The starting design is an antibody Fv that sits on a bacterial biotin carboxyl carrier protein, the biotin-bearing subunit of acetyl-CoA carboxylase. Its heavy chain covers a patch of strands and a neighboring loop, while its light chain gathers around a methionine in another loop. All structures and binding effects described here are computed, not measured in a laboratory.

Target sequence: MTRTHQIISPLPGIFYRRPAPDVAEFVAEGSEVHCGEVIGLIEVMKQFSEVTADVDGILKSFHIENEDFIEPGQVIASIETPK

Starting design: VH: EVQLVESGGGLVQPGGSLRLSCAASGFKFWWTSMNWVRQAPGKGLEWVGEIDPKIKGGTTHYAESVKGRFTISRDDSKNSLYLQMNSLKTEDTAVYYCARPPTNTLVTNDEELLGNPWGQGTTVTVSS VL: DIVMTQTPLSLSVTPGQPASISCKSSQSLLSEWGITWLNWVLQKPGQSPQRLIYEASNRDSGVPDRFSGSGSGTDFTLKISRVEAEDVGVYYCMQSYGLFTFGQGTKLEIK

A model of the two together, with the target as the first chain:
């Protein structure tokens, strides 16, 4: 049985899942992720901060859509880790 | 450290063209909106235009005084910002600065990133 | 466009005396996330602009503590508690809430 790890937003702002409007997402749902890998960005008044995976695993789902508002403490993504 | 270095200024006749460059380092240029600001001799600072990062579609905005004549572009692989100036007028004579937006204490406490958002400037002279 | 209005446009100050510069914006510079997007910039003679104050009241690294910024919303003040010869130059308020705009500048001279 795998364990579920959640990535939590530290910032308010606008969440981005892709590096440009016509480019593939940083990480697709169902893809393998490695610790330190960028999975998205949060924009606060034209300033961007990286959201990175802090564990290795499979990014199972995003809990927020591209370009949606996000609040501190909101879950961004779930990562399944090996047992 | 954060650095912005402008180049490409010079003397040009009215109606001519000139391309300015700005080399950036010490910050995440790829995700940063970049600006051009100018200062005519003996005058105050005037915003010229802005280019958003590609994540926001690379959208540009211009002051009315330059719209249709100036084009801002960027090359994120070279951390470089450009200003193409066409149909130059004598009133375009100025020192041109590139600038990044001030960051803020909500997103960082890094003194380097919070620091001065200005380059050193490059001089453009438009005269006969 | 956000209009920035500075007063006075010129100051002549005896060394050691205080100076005060006012800046008013045509709309609030307070973002919904609590950041006030007002900066103070000094341009010394023959030099490029250099930021002194960000977020209305925070001094940049290396800026003497005789400089202080205050205000919120639309009304802002830069104070120099004791003017020194090195403080000569033009002071601009600048907003970064929207597309950048600047006050007209205040020229500070020593008399």
């Amino acid at each position: 049985m795998t364990r579920t790890h959640q990535i939590i937003s530290p910032l308010p702002g606008i969440f981005y899942r892709r590096p440009a409007p016509d480019v593939a997402e940083f990480v697709a749902e169902g893809s393998e992720v490695h610790c330190g890998e960028v999975i998205g960005l949060i924009e606060v008044m034209k300033q961007f901060s990286e959201v990175t995976a802090d564990v290795d695993g499979i990014l199972k789902s995003f809990h927020i859509e591209n370009e949606d508002f996000i609040e501190p403490g909101q879950v961004i993504a779930s990562i399944e880790t090996p047992k | 450290e954060v650095q912005l270095v402008e180049s490409g200024g010079g003397l040009v006749q009215p109606g001519g063209s000139l391309r300015l460059s700005c080399a950036a380092s010490g910050f995440k240029f790829w995700w940063t909106s970049m600006n051009w600001v100018r200062q005519a001799p003996g005058k105050g600072l005037e915003w010229v235009g802005e280019i958003d990062p590609k994540i926001k579609g690379g959208t540009t905005h211009y002051a009315e005084s330059v719209k249709g004549r100036f084009t801002i572009s960027r090359d994120d692989s070279k951390n470089s910002l450009y200003l193409q100036m066409n149909s130059l007028k004598t009133e375009d004579t100025a020192v041109y600065y590139c600038a990044r937006p001030p960051t803020n204490t909500l997103v960082t406490n890094d003194e380097e990133l919070l620091g001065n958002p200005w380059g050193q400037g490059t001089t453009v002279t438009v005269s006969s | 466009d956000i209009v920035m209005t500075q007063t006075p446009l010129s100051l002549s100050v005896t060394p050691g005396q205080p100076a005060s510069i006012s800046c008013k914006s045509s709309q609030s510079l307070l973002s919904e996330w609590g950041i006030t997007w007002l900066n103070w910039v000094l341009q010394k003679p023959g030099q490029s602009p250099q930021r002194l104050i960000y977020e209305a009241s925070n001094r940049d690294s290396g800026v003497p503590d005789r400089f202080s910024g205050s205000g919120s919303g639309t009304d802002f003040t830069l104070k120099i508690s004791r003017v020194e010869a090195e403080d000569v130059g033009v002071y601009y308020c600048m907003q970064s809430y929207g597309l950048f705009t600047f006050g007209q500048g205040t020229k500070l001279e020593i008399k």

Numbering runs sequentially along each chain. Heavy-chain Trp31, Pro53 and Ile55 surround target Phe48, and heavy-chain Lys28, Glu50 and Lys56 form salt bridges with target Glu50, Lys46 and Glu43, respectively. CDR-H3 reaches target Pro12, Val44 and Gln47, while light-chain Ser31, Trp33, Trp37 and Tyr97 enclose target Met45.

Problem: What does heavy-chain Lys54His do in CDR-H2?

Solution: Predicted binding is essentially unchanged, so the starting design remains the current lead. Lysine only grazes target Pro19, Ala20 and Pro21, and histidine brushes the last two. Heavy-chain Pro53 also slips off target Phe48, at no apparent cost.

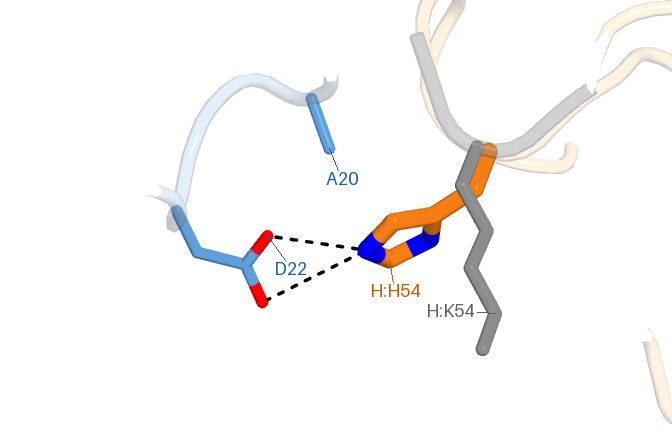
Heavy-chain Lys54His, with the old side chain in gray, the new one in orange, and target Ala20 and Asp22 in blue. Dashes in these pictures mark polar contacts in a single prediction; the description keeps to bonds found in a majority of the models.

Problem: How does a variant with heavy-chain Trp31Met + light-chain Tyr97Leu fare?

Solution: Predicted affinity stays about the same, and neither swap is kept. Methionine, flexible and hydrophobic, takes over the tryptophan's contacts with target Leu41, Phe48 and Glu50. In CDR-L3, leucine gives up the tyrosine's contact with target Met45, while elsewhere heavy-chain Trp30 picks up target Leu41. These effects may be small, or they may cancel.

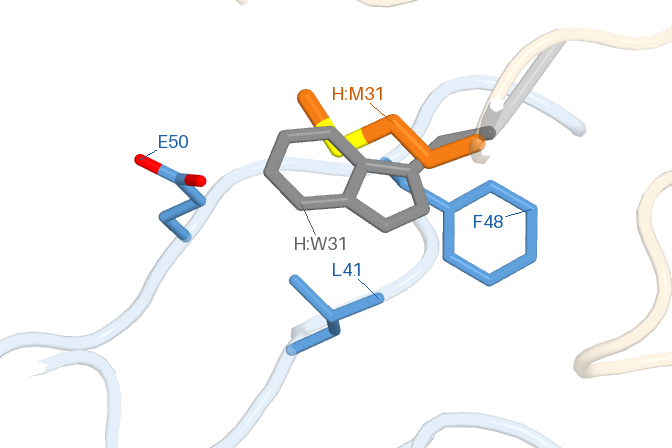
Heavy-chain Trp31Met beside target Leu41, Phe48 and Glu50.

Problem: What comes of heavy-chain Ile55Val + light-chain Trp33Arg?

Solution: The modelled interaction holds level, and the current lead stays. Valine preserves the isoleucine's packing against target Tyr16, Pro19, Leu41 and Phe48, along with a backbone hydrogen bond to Pro19. Arginine keeps target Pro12 but loses Gly13, Val44 and Met45. Its new salt bridge to target Glu71 may compensate, as may added contacts from heavy-chain Trp31.

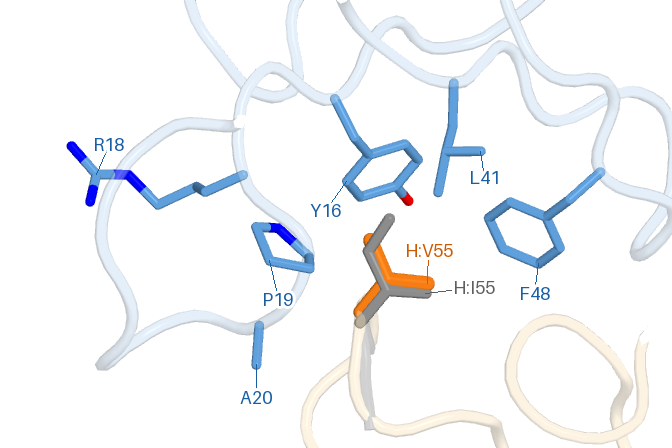
Heavy-chain Ile55Val among target Tyr16, Pro19, Leu41 and Phe48.

Problem: What about heavy-chain Glu112Gln + light-chain Trp33Tyr?

Solution: Predicted binding is improved, and this variant becomes the current lead. The CDR-L1 tyrosine covers target Pro12, Gly13, Val44 and Met45, just as tryptophan does. Heavy-chain position 112, in CDR-H3, has no lasting target contact with either side chain. A smaller ring may fit better, or shedding a negative charge may suit this acidic target, but the contacts do not settle which swap matters.

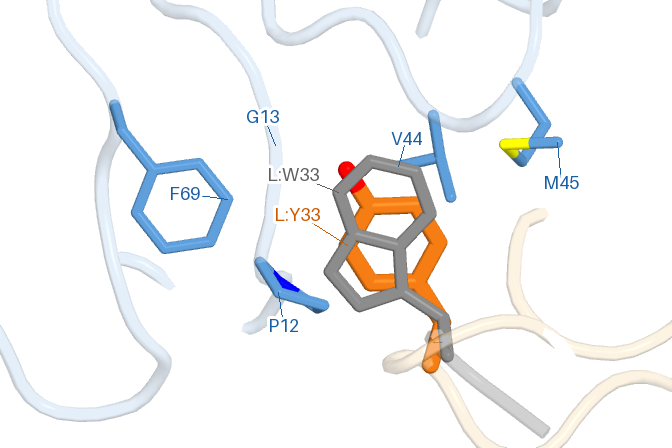
Light-chain Trp33Tyr with target Pro12, Gly13, Val44 and Met45.

Problem: How does heavy-chain Trp30Arg play out in CDR-H1?

Solution: The modelled interaction gets stronger, and the swap is carried forward. Tryptophan lies against target Pro19 and Leu41, whereas arginine only skims target Glu50. Next door, heavy-chain Trp31 gains a hydrogen bond to that glutamate. Since direct packing is lost, the benefit may come from charge attraction or a better-seated neighbor.

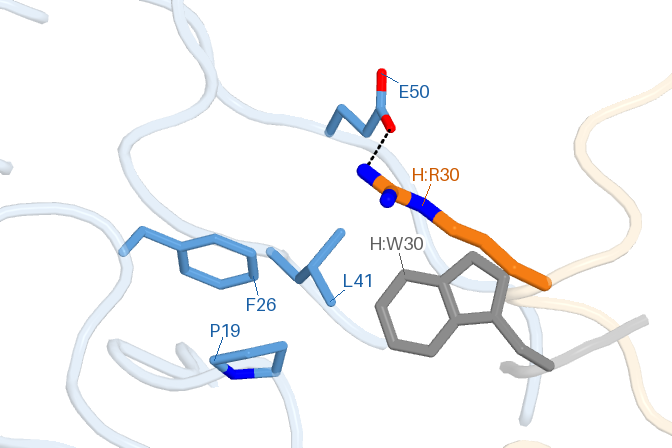
Heavy-chain Trp30Arg near target Pro19, Phe26, Leu41 and Glu50.

Problem: Does heavy-chain Asn104Tyr in CDR-H3 change anything?

Solution: Predicted affinity is about level, so asparagine stays. It hardly reaches target Gln47, while tyrosine rests on that residue and hydrogen-bonds to the backbone of target Val44. The contacts do not explain why these additions bring no gain.

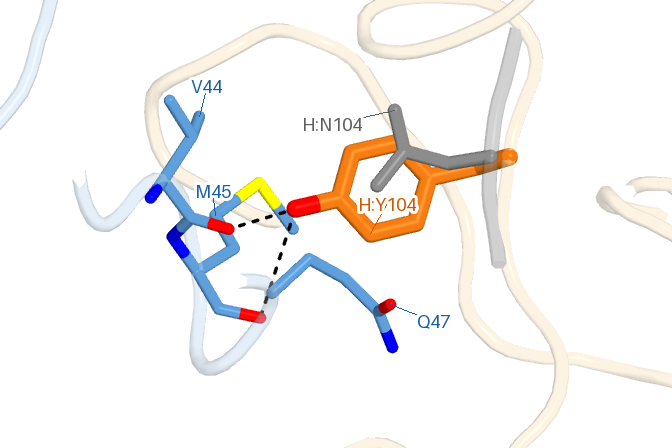
Heavy-chain Asn104Tyr alongside target Val44, Met45 and Gln47.

Problem: What is the effect of heavy-chain Thr103Ala, one position earlier?

Solution: The swap is computed to be roughly neutral and is set aside. Threonine hydrogen-bonds to target Gln47, and alanine, lacking the hydroxyl, makes only glancing contact. That bond seems to be worth little, perhaps because water can satisfy the glutamine equally well.

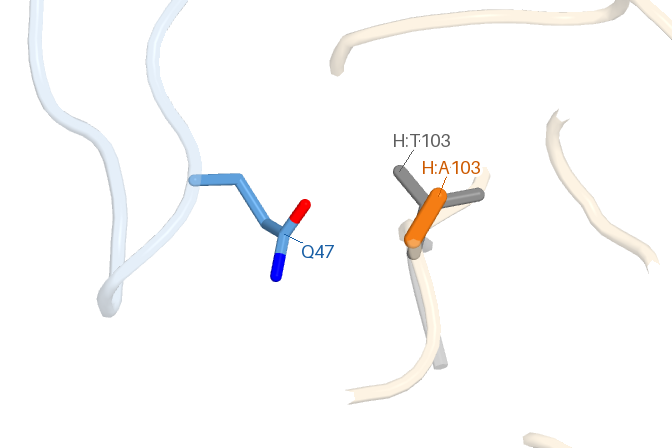
Heavy-chain Thr103Ala next to target Gln47.

Problem: Where does light-chain Ser31Arg leave the design?

Solution: Predicted binding is effectively unchanged, and serine stays. Both side chains touch target Met45 from CDR-L1, and arginine finds no salt bridge. New contacts from light-chain Glu32 to target Met45 and from heavy-chain Leu106 to target Val44 make no evident difference.

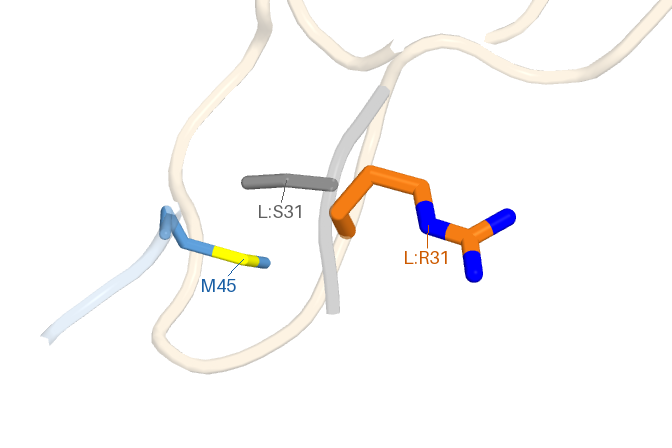
Light-chain Ser31Arg next to target Met45.

Problem: What happens with light-chain Tyr33Arg?

Solution: Predicted affinity is lower, so the current lead keeps its tyrosine. The ring spans target Pro12, Val44 and Met45, but arginine loses Val44, and nearby light-chain contacts shuffle around Met45. A charged group is probably a poorer match for this nonpolar patch. The earlier, neutral variant with arginine here has a second swap and is compared with tryptophan, so the results need not conflict.

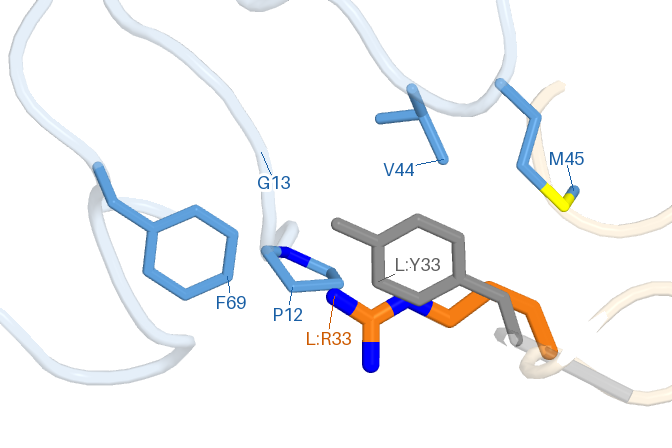
Light-chain Tyr33Arg facing target Pro12, Val44 and Met45.

Problem: And light-chain Tyr33Leu, at the same position?

Solution: The modelled interaction gets weaker, and tyrosine again stays. Leucine holds on to target Pro12 but lets go of Val44 and Met45. Hydrophobic character alone appears insufficient, and the patch probably calls for the reach and flat face of a ring.

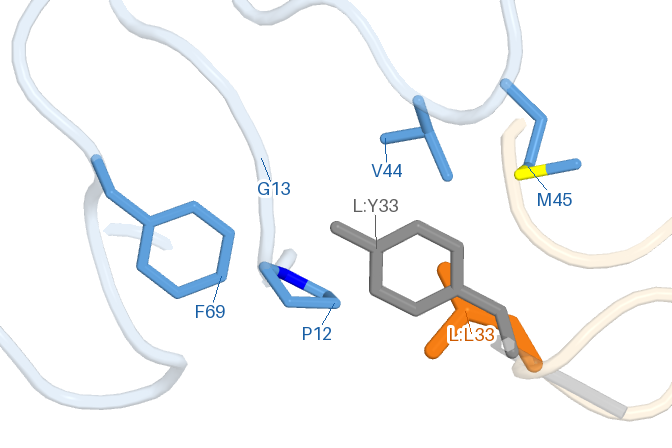
Light-chain Tyr33Leu facing target Pro12, Val44 and Met45.

Problem: How does heavy-chain Ile55Val + Pro101Tyr compare with the current lead?

Solution: The pair is computed to be favorable, and both swaps are adopted. Valine fills the same hydrophobic site as isoleucine and restores the backbone hydrogen bond to target Pro19, which the outgoing lead lacks. In CDR-H3, a proline that scarcely meets target Gln47 becomes a tyrosine lying against target Lys46. Heavy-chain Pro53 and Thr103 also regain their packing on target Phe48 and Gln47. The new ring is a plausible contributor, but neither swap is tested alone.

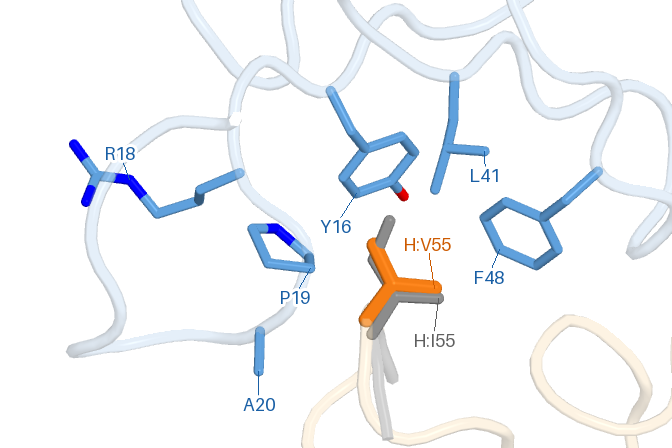
Heavy-chain Ile55Val with target Tyr16, Pro19, Leu41 and Phe48.

Problem: What follows from heavy-chain Trp31Tyr + light-chain Tyr33Phe?

Solution: Predicted binding is reduced, and the pair is dropped. The heavy-chain tyrosine retains target Leu41, Phe48 and the hydrogen bond to Glu50, but misses Pro19 and Phe26, which the larger tryptophan reaches. The light-chain phenylalanine keeps target Pro12, Val44 and Met45 but loses a contact that tyrosine now makes with Phe69. Either loss could matter, and a new salt bridge from heavy-chain Arg30 to target Glu50 does not make up the difference.

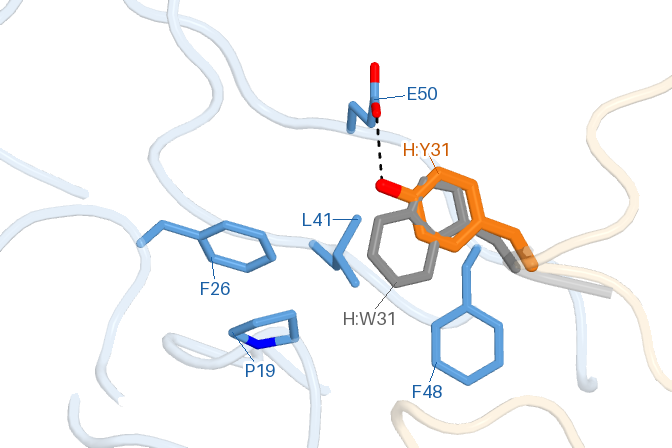
Heavy-chain Trp31Tyr among target Pro19, Phe26, Leu41, Phe48 and Glu50.

Problem: What does heavy-chain Leu106Ala do in CDR-H3?

Solution: This swap is computed to be unfavorable, so leucine remains. In the current lead it nestles against target Val44 and Met45, while alanine merely brushes target Leu11. The shorter side chain presumably leaves part of that hydrophobic surface uncovered.

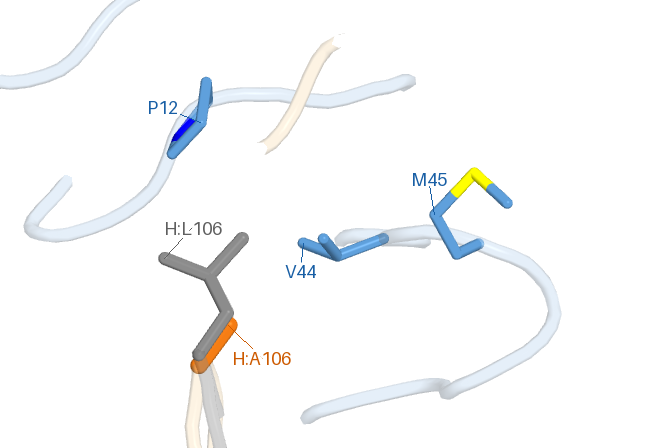
Heavy-chain Leu106Ala near target Pro12, Val44 and Met45.

Problem: How does the design respond to heavy-chain Thr103Pro + light-chain Glu32Asp?

Solution: Predicted affinity hardly moves, and neither swap is retained. Proline loosens the threonine's contact with target Gln47, and the shorter aspartate loses the glutamate's faint touch on target Phe69. Together with the alanine variant, this suggests that heavy-chain position 103 is tolerant.

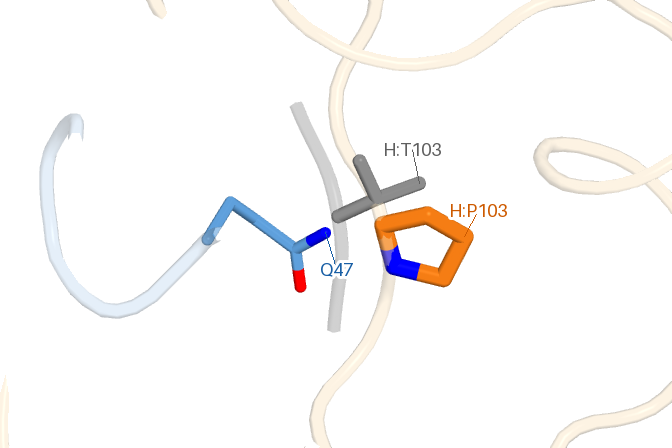
Heavy-chain Thr103Pro beside target Gln47.

Problem: What is the result of heavy-chain Ser33Tyr in CDR-H1?

Solution: Predicted affinity is higher, making this variant the current lead. Serine only just reaches target Lys46. Tyrosine presses against both Lys46 and Phe48 and hydrogen-bonds to target Glu43, so its ring and hydroxyl each seem to find a suitable partner. Elsewhere, heavy-chain Arg30 gains a salt bridge to target Glu50, and heavy-chain Val107 leaves target Val44.

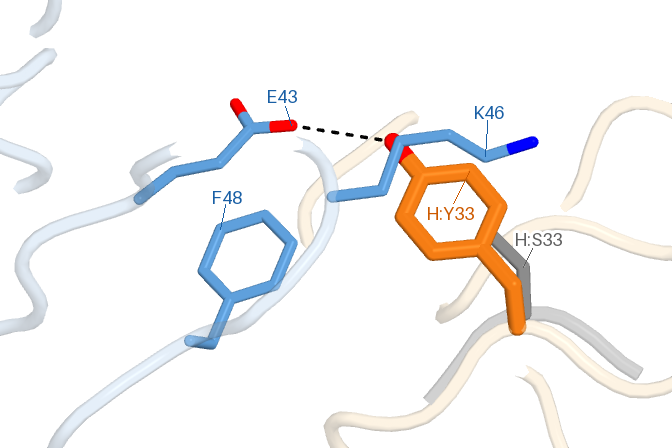
Heavy-chain Ser33Tyr with target Glu43, Lys46 and Phe48.

Problem: What do two arginines, heavy-chain Lys54Arg + Tyr101Arg, do together?

Solution: The modelled interaction is about as strong as before, and the current lead stands. Heavy-chain Arg54 turns a marginal contact into packing on target Ala20 and a salt bridge with Asp22. Heavy-chain Arg101 still lies against target Lys46, but now puts two positive charges close together. Attraction at one site may offset repulsion at the other.

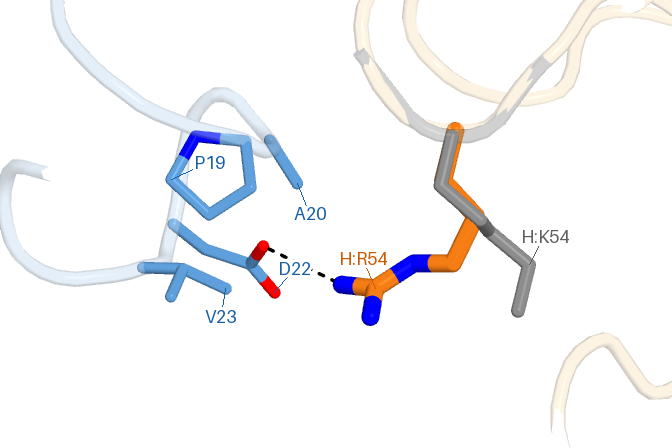
Heavy-chain Lys54Arg near target Pro19, Ala20, Asp22 and Val23.

Problem: How does heavy-chain Tyr33Glu fare?

Solution: Predicted binding is reduced, and tyrosine is kept. Glutamate forms a salt bridge with target Lys46 but gives up the packing on Lys46 and Phe48 and the hydrogen bond to Glu43. The charge pair probably cannot repay those losses, especially as heavy-chain Glu50 already partners that lysine.

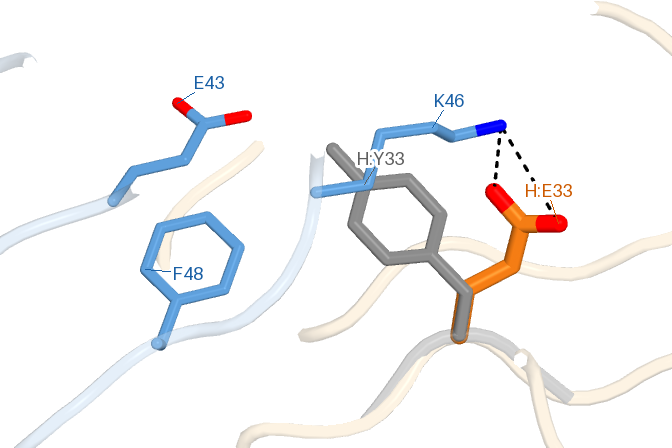
Heavy-chain Tyr33Glu beside target Glu43, Lys46 and Phe48.

Problem: What happens with heavy-chain Arg30Lys + Tyr33Asp?

Solution: The modelled interaction gets weaker, so neither swap is taken. Aspartate touches target Lys46 and pairs with its charge but, like glutamate, loses Glu43 and Phe48. Lysine fails to keep the arginine's salt bridge to target Glu50, and heavy-chain Trp31 comes off target Phe48. The result echoes the previous variant, though either swap could contribute.

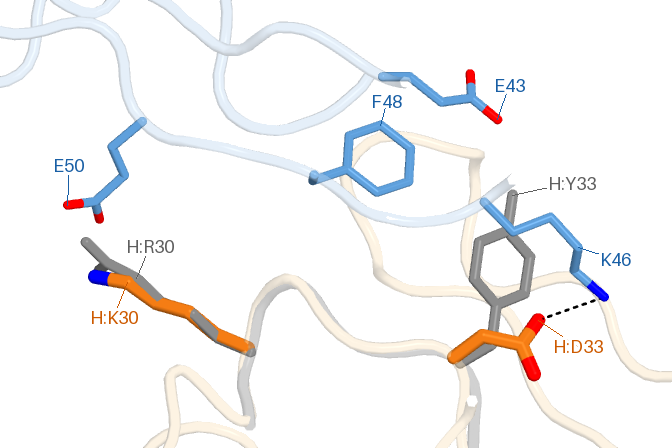
Heavy-chain Arg30Lys + Tyr33Asp with target Glu43, Lys46, Phe48 and Glu50.

The best design overall carries heavy-chain Trp30Arg + Ser33Tyr + Ile55Val + Pro101Tyr + Glu112Gln and light-chain Trp33Tyr. Its predicted binding is far better than that of the starting design, and its interface is modelled with confidence.

Final design: VH: EVQLVESGGGLVQPGGSLRLSCAASGFKFRWTYMNWVRQAPGKGLEWVGEIDPKVKGGTTHYAESVKGRFTISRDDSKNSLYLQMNSLKTEDTAVYYCARYPTNTLVTNDEQLLGNPWGQGTTVTVSS VL: DIVMTQTPLSLSVTPGQPASISCKSSQSLLSEYGITWLNWVLQKPGQSPQRLIYEASNRDSGVPDRFSGSGSGTDFTLKISRVEAEDVGVYYCMQSYGLFTFGQGTKLEIK

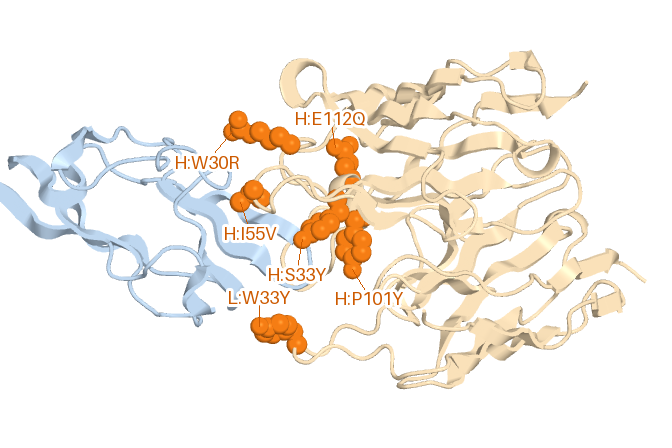
The whole final complex, with the target in pale blue, the binder in pale orange, and side chains that differ from the start as orange spheres.

The predictions favor a binder that covers two hydrophobic patches on this target. Around target Leu41 and Phe48, they favor a broad side chain such as tryptophan at heavy-chain 31, although methionine is tolerated in one paired variant. Heavy-chain 55 suits a branched hydrophobic residue whose backbone can bond to target Pro19. Heavy-chain 33 does best with tyrosine, which joins ring packing to a hydrogen bond with target Glu43. Around target Pro12, Val44 and Met45, the preferred residues are tyrosine at light-chain 33 and leucine at heavy-chain 106, with light-chain Trp37 also against the methionine.

Around those patches, the favored design matches the target's charges. Heavy-chain Lys28 and Arg30 meet target Glu50, heavy-chain Lys56 meets target Glu43, and heavy-chain Glu50 pairs with target Lys46, with heavy-chain Tyr101 alongside.

The predictions argue against an acid at heavy-chain 33, arginine or leucine in place of light-chain Tyr33, and trimming heavy-chain Leu106 to alanine. Shrinking heavy-chain Trp31 while removing the hydroxyl of light-chain Tyr33 is also disfavored. Heavy-chain 54, 103 and 104 and light-chain 31 appear more forgiving, and an extra hydrogen bond or salt bridge is no guarantee of higher predicted affinity, particularly when it costs hydrophobic packing.